# Antibody Fv variants against MhqR

Target, the HTH-type transcriptional regulator MhqR: MAENLSLKAFVVLMKSSKTIQERVKQDIQSYGMKTSEFAILETLFHKGRQTVRQISEAVLINTGSITYVIDKLETKGLLEREHCKEDRRVVYIQITNKGTELMQEIFPKHQQVIEDLFEGVSKEDMRVVIETLKKVGLKA

Starting Fv: VH: QVQLVQSGAEVKKPGASVKVSCKAFGYTFTDHIIHWVRQAPGQGLEWVGWISPYFDLTNYAQKFQGRVTMTRDTSISTAYMELSRLRSDDTAVYYCARRDKKKWALDIWGQGTMVTVSS VL: DIQMTQSPSSVSASVGDRVTIACRASESIRSWLNWYQQRPGKAPQLLIYAASKLHSGVPSRFSGSGSGTDFTLTINSLQPEDFATYYCQQNLVVPMTFGGGTKLEIK

The site was mostly helical. The heavy chain covered target residues 29–34, K76, L78 and K98–K109, while the light chain met target R23, Q26, S30, K109 and D116. Binder residues are marked heavy or light and numbered sequentially along each chain, not by an antibody scheme. All structures and outcomes here were predicted by a model, and none was measured.

Each candidate was built on and compared with the reference, the best design up to that point.

1. Heavy Y54R replaced a CDR-H2 tyrosine that lay against target L78, K98 and L102. The target was predicted to be bound far better than by the starting Fv, and this became the reference. The arginine formed a salt bridge with target E101 and a backbone hydrogen bond to K98. The new charge pair probably outweighed the loss of two links, light E27 to target R23 and light N91 to target K109.

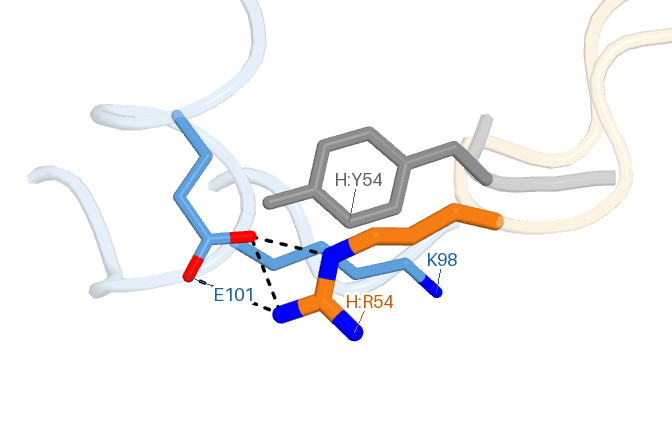
Heavy Y54R beside target K98 and E101, with the old side chain gray, the new one orange and target residues blue. Dashes in these pictures mark polar contacts in a single prediction; some don't hold up in repeat predictions, and the text doesn't count them.

2. Heavy W104Y changed the CDR-H3 tryptophan resting on target Y31, I106 and K109. In the model, this binder engaged the target far less tightly than the reference. No reliable pose emerged; the smaller ring may have been unable to span those three residues.

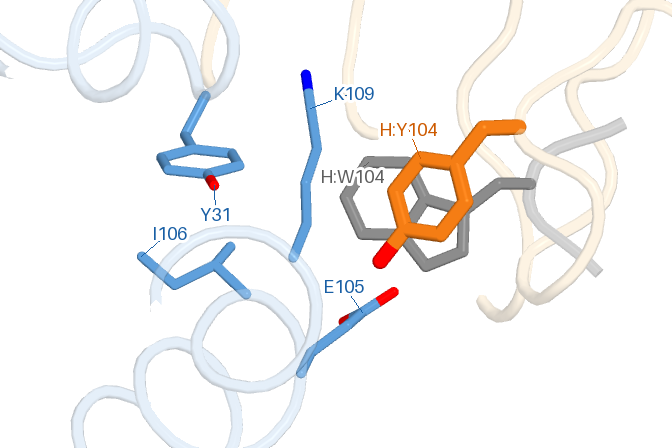
Heavy W104Y with target Y31, E105, I106 and K109.

3. Heavy F55D put an acid in place of a ring that contacted target K98, E101 and L102. Predicted engagement faded sharply, leaving no dependable pose. Aspartate presumably gave up nonpolar contact while bringing negative charge near target E101.

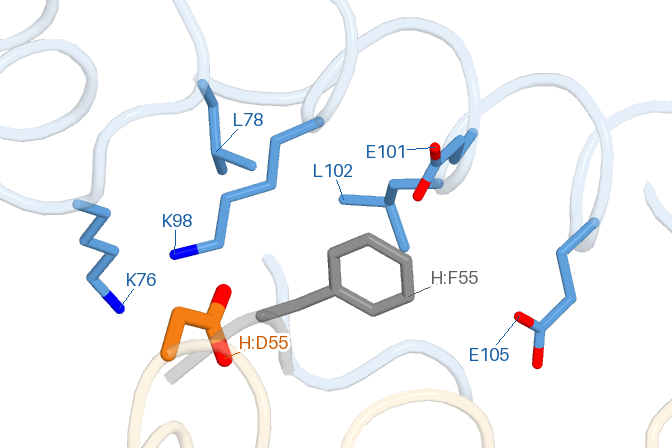
Heavy F55D overlaid on the reference pose near target K98, E101 and L102.

4. Heavy F55L exchanged the same ring for a branched hydrophobic side chain. The computed outcome was strongly negative for binding. The Fv could not be placed with confidence, suggesting that this position needed phenylalanine's size or flat shape as well as its nonpolar character.

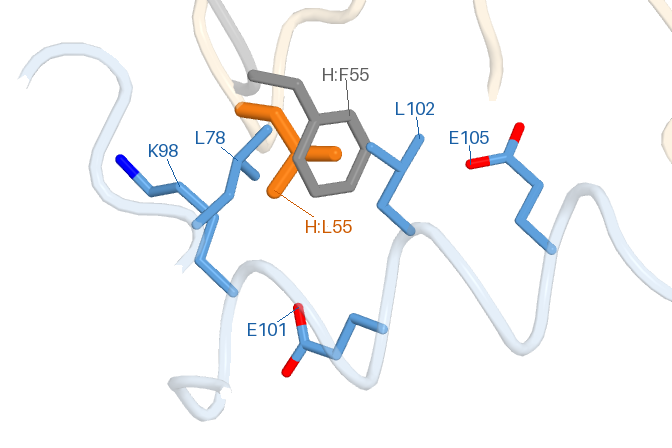
Heavy F55L among target L78, K98, E101 and L102.

5. Light W32Y + light V93N altered residues touching target K109 and Q26, respectively. Predicted binding got worse. The tyrosine kept target K109 and hydrogen-bonded to Q112, and the asparagine hydrogen-bonded to target Q26. Heavy L57 gained target K76, while heavy W104 lost target I106. The added polar bonds apparently did not repay the reduced nonpolar surface, though neither mutation was tested alone.

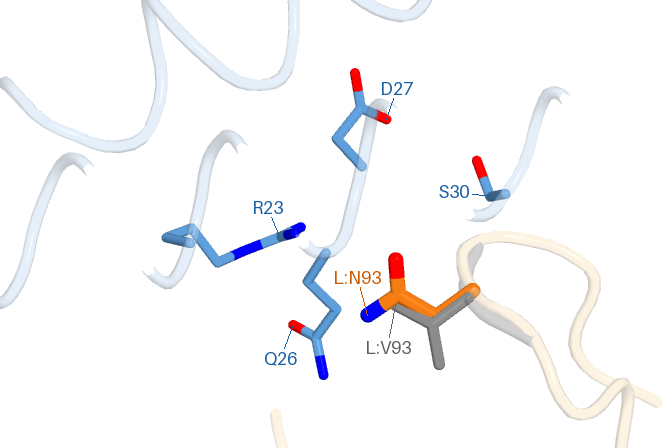
Light V93N with target R23, Q26, D27 and S30.

6. Heavy R54D reversed the charge of the residue bonded to target E101 and K98. The modelled binder held the target much less firmly and had no trustworthy pose. Repulsion from target E101 was the likely cause.

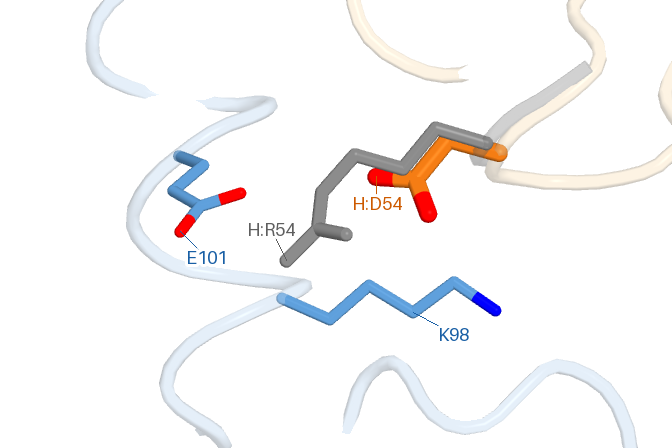
Heavy R54D overlaid on the reference pose beside target K98 and E101.

7. Heavy R99Y + light V94L replaced an arginine paired with target E105 and a valine against target S30. The target was predicted to be bound far worse than by the reference. With the pose unresolved, a lost salt bridge and crowding by the larger leucine were both plausible reasons.

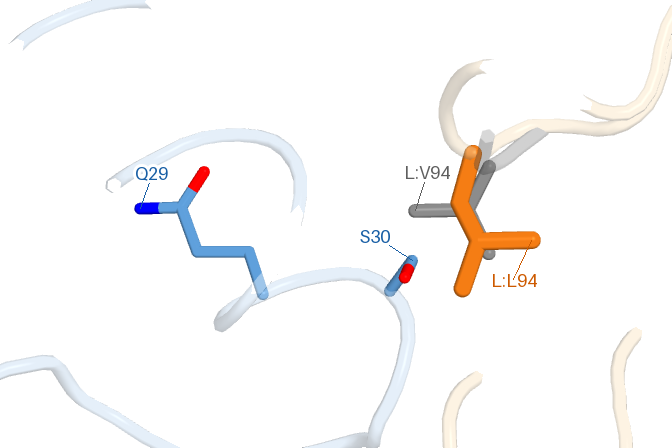
Light V94L next to target Q29 and S30.

8. Heavy R54L put a neutral side chain where arginine bonded to target E101 and K98. This binder was computed to engage the target far less tightly. The pose shifted, with leucine on target K76 and L78. Heavy W50 traded target Y31 for Q29, heavy S52 gained target G32, and heavy F55 left target K98 and E101. The salt bridge had probably helped to position the whole loop.

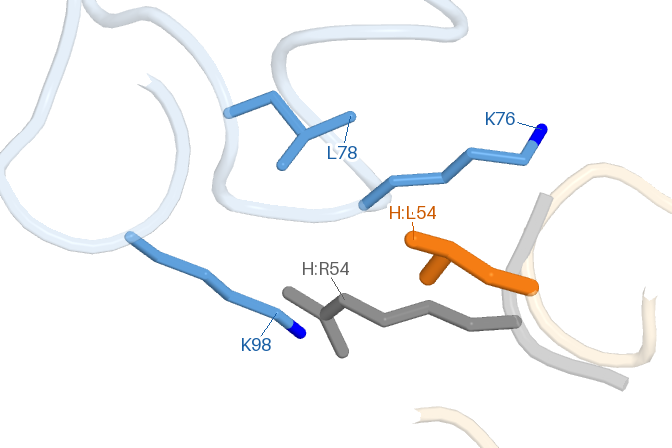
Heavy R54L with target K76, L78 and K98, the old binder overlaid on the new pose.

9. Heavy I33V + light R30Y changed an isoleucine without a consistent target contact and an arginine salt-bridged to target D116 and E119. Predicted engagement intensified, and both mutations entered the reference. The valine only grazed target E105, while the tyrosine lay on target D116 and hydrogen-bonded to R23. Light W32 gained contact with target V113 and a hydrogen bond to D116. Backbone hydrogen bonds from heavy R54 to target K98 and light L92 to target K109 were lost. Closer seating of CDR-L1 may explain the gain, but neither mutation was isolated.

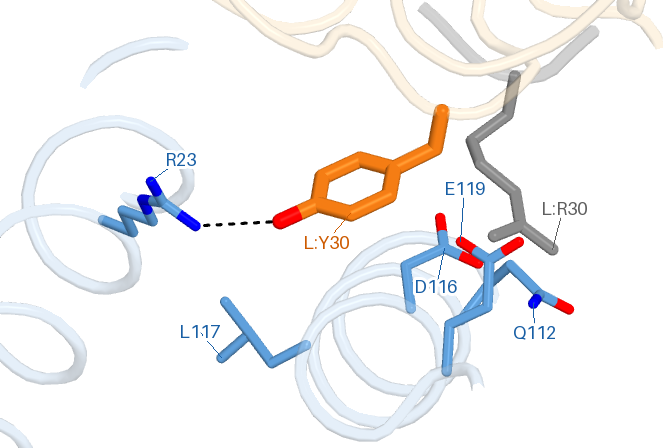
Light R30Y near target R23, D116 and E119.

10. Heavy R99Q + heavy W104F changed the partner of target E105 and the ring covering target Y31, I106 and K109. Against the reference, the computed outcome was negative for binding. Glutamine made no lasting contact, and phenylalanine kept only target K109. New backbone hydrogen bonds from light N91 and L92 to target K109, and contact between light L92 and target R23, seemingly could not compensate.

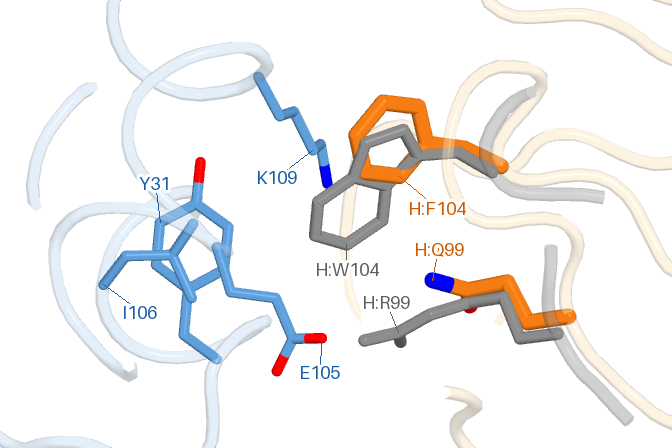
Heavy R99Q + heavy W104F with target Y31, E105, I106 and K109.

11. Light Y30R + light N91D replaced the tyrosine at target R23 and D116 and an asparagine that brushed target K109. Predicted binding got much worse, with no credible pose. Earlier designs had docked with light R30, so the aspartate or the combination may have been responsible.

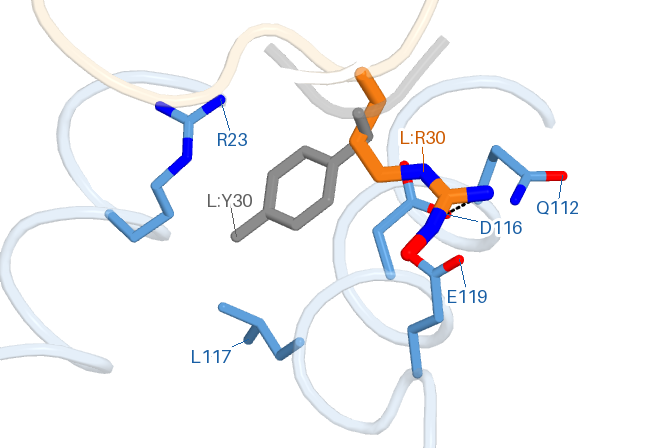
Light Y30R beside target R23, D116 and E119.

12. Light Y30W + light V94K enlarged the ring at target R23 and D116 and put a charge where valine met target S30. In the prediction, the binder held the target far less firmly. Its placement was uncertain, so contacts offered no explanation, although either side chain might have been too bulky.

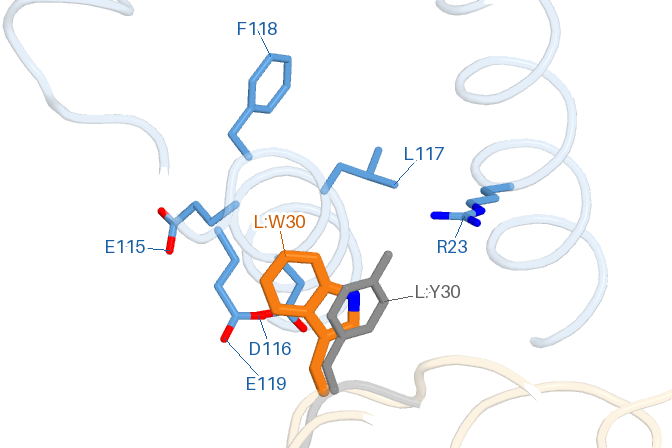
Light Y30W overlaid on the reference pose near target R23, D116 and L117.

13. Heavy R54D + light Y30R changed the arginine paired with target E101 and the tyrosine at target R23 and D116. The target was expected to be bound far worse than by the reference. No reliable pose was found, as with heavy R54D alone in candidate 6, so the charge reversal may have sufficed.

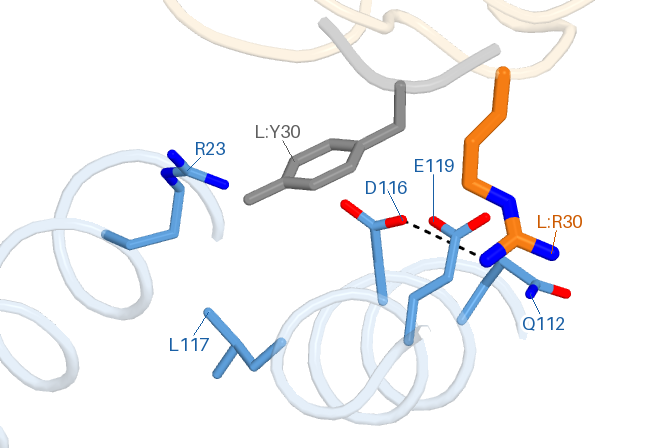
Light Y30R with target R23, Q112, D116 and E119.

14. Heavy W50L + light Y30G removed two rings, one on target Y31 and G32, the other at target R23 and D116. The modelled binder engaged the target less tightly. Leucine only skimmed target S30 and G32, and glycine hardly reached target D116. Heavy N59 lost its bond to target Q29, and light W32 lost target V113 and D116. These losses probably outweighed new contacts from heavy R54 to target K98 and heavy L57 to target G32 and M33.

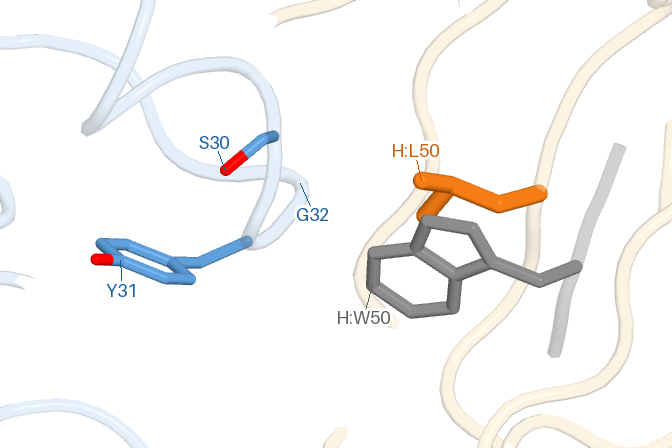
Heavy W50L beside target S30, Y31 and G32.

15. Heavy T58L + light Y30F changed a threonine at the edge of target G32 and removed the hydroxyl from the tyrosine at target R23 and D116. Predicted engagement strengthened, and this became the reference. Leucine still scarcely met target G32, while phenylalanine lay on target D116 and L117 without the R23 hydrogen bond. The added nonpolar contact may have helped, but an indirect effect of the leucine could not be excluded.

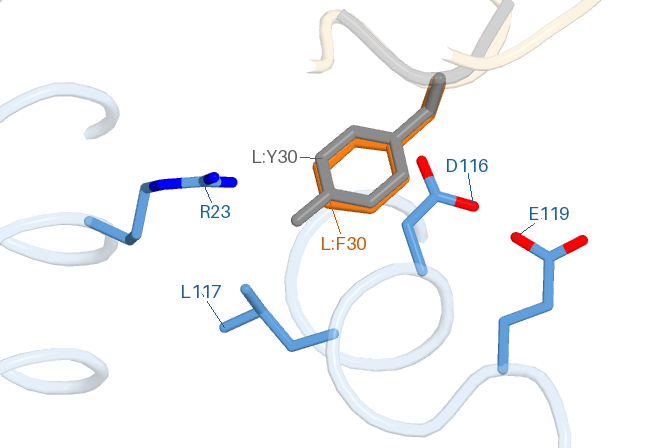
Light Y30F with target R23, D116, L117 and E119.

16. Light S28T + light F30Y altered a serine grazing target R23 and the ring on target D116 and L117. The computed outcome was about flat for binding, and the reference stayed. Threonine remained marginal, while tyrosine regained the hydrogen bond to target R23, kept D116 and lost L117. The two rings seemed to offer interactions of similar worth.

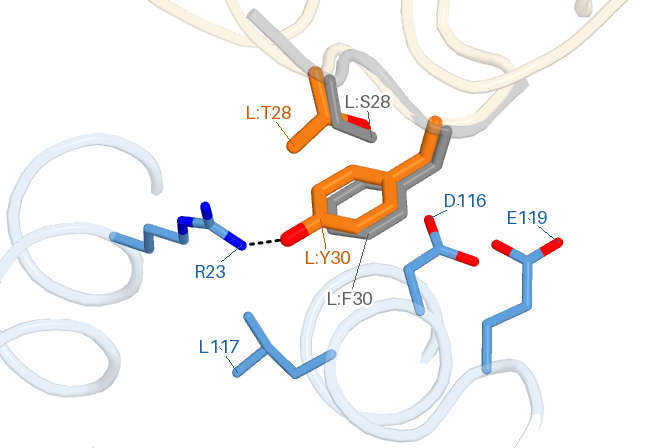
Light S28T + light F30Y near target R23, D116 and L117.

17. Heavy F55L + light W32E replaced one ring on target K98, E101 and L102 and another that covered target K109, Q112 and V113 and hydrogen-bonded to D116. Predicted binding got far worse, and the pose was undetermined. Heavy F55L had done as much alone in candidate 4, so any further cost of an acid near target D116 remained unknown.

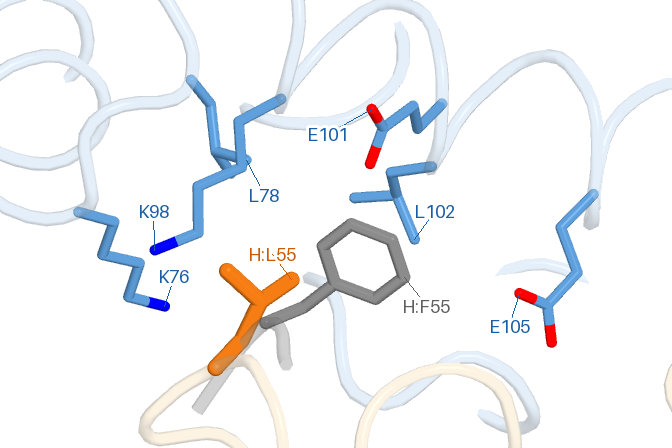
Heavy F55L overlaid on the reference pose beside target K98, E101 and L102.

The best design overall was candidate 15, predicted to bind far better than the start. It differed from the start by heavy I33V + heavy Y54R + heavy T58L + light R30F.

Final Fv: VH: QVQLVQSGAEVKKPGASVKVSCKAFGYTFTDHVIHWVRQAPGQGLEWVGWISPRFDLLNYAQKFQGRVTMTRDTSISTAYMELSRLRSDDTAVYYCARRDKKKWALDIWGQGTMVTVSS VL: DIQMTQSPSSVSASVGDRVTIACRASESIFSWLNWYQQRPGKAPQLLIYAASKLHSGVPSRFSGSGSGTDFTLTINSLQPEDFATYYCQQNLVVPMTFGGGTKLEIK

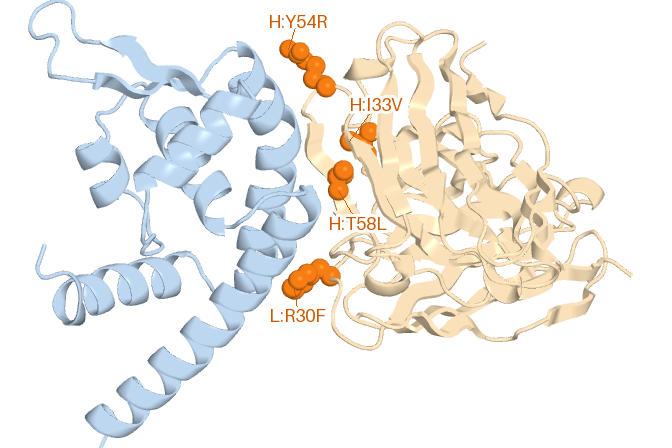
The final complex, with the target pale blue, the binder pale orange and side chains that differ from the start as orange spheres.

Against MhqR, the predictions favored positive charges facing the target's glutamates, with aromatic rings alongside. Single mutations gave the clearest support to arginine at heavy 54 for target E101, phenylalanine at heavy 55 for target K98, E101 and L102, and tryptophan at heavy 104 for target Y31, I106 and K109. Paired mutations gave less direct support to heavy R99 for target E105, heavy W50 for target Y31 and G32, light W32 along target K109–D116, and phenylalanine or tyrosine at light 30 over target D116.

The predictions argued against aspartate or leucine at heavy 54 or 55, tyrosine at heavy 54, and a smaller ring at heavy 104. More tentatively, they favored keeping acids out of light 32 and 91 and retaining compact valines at light 93 and 94, against target Q26 and S30.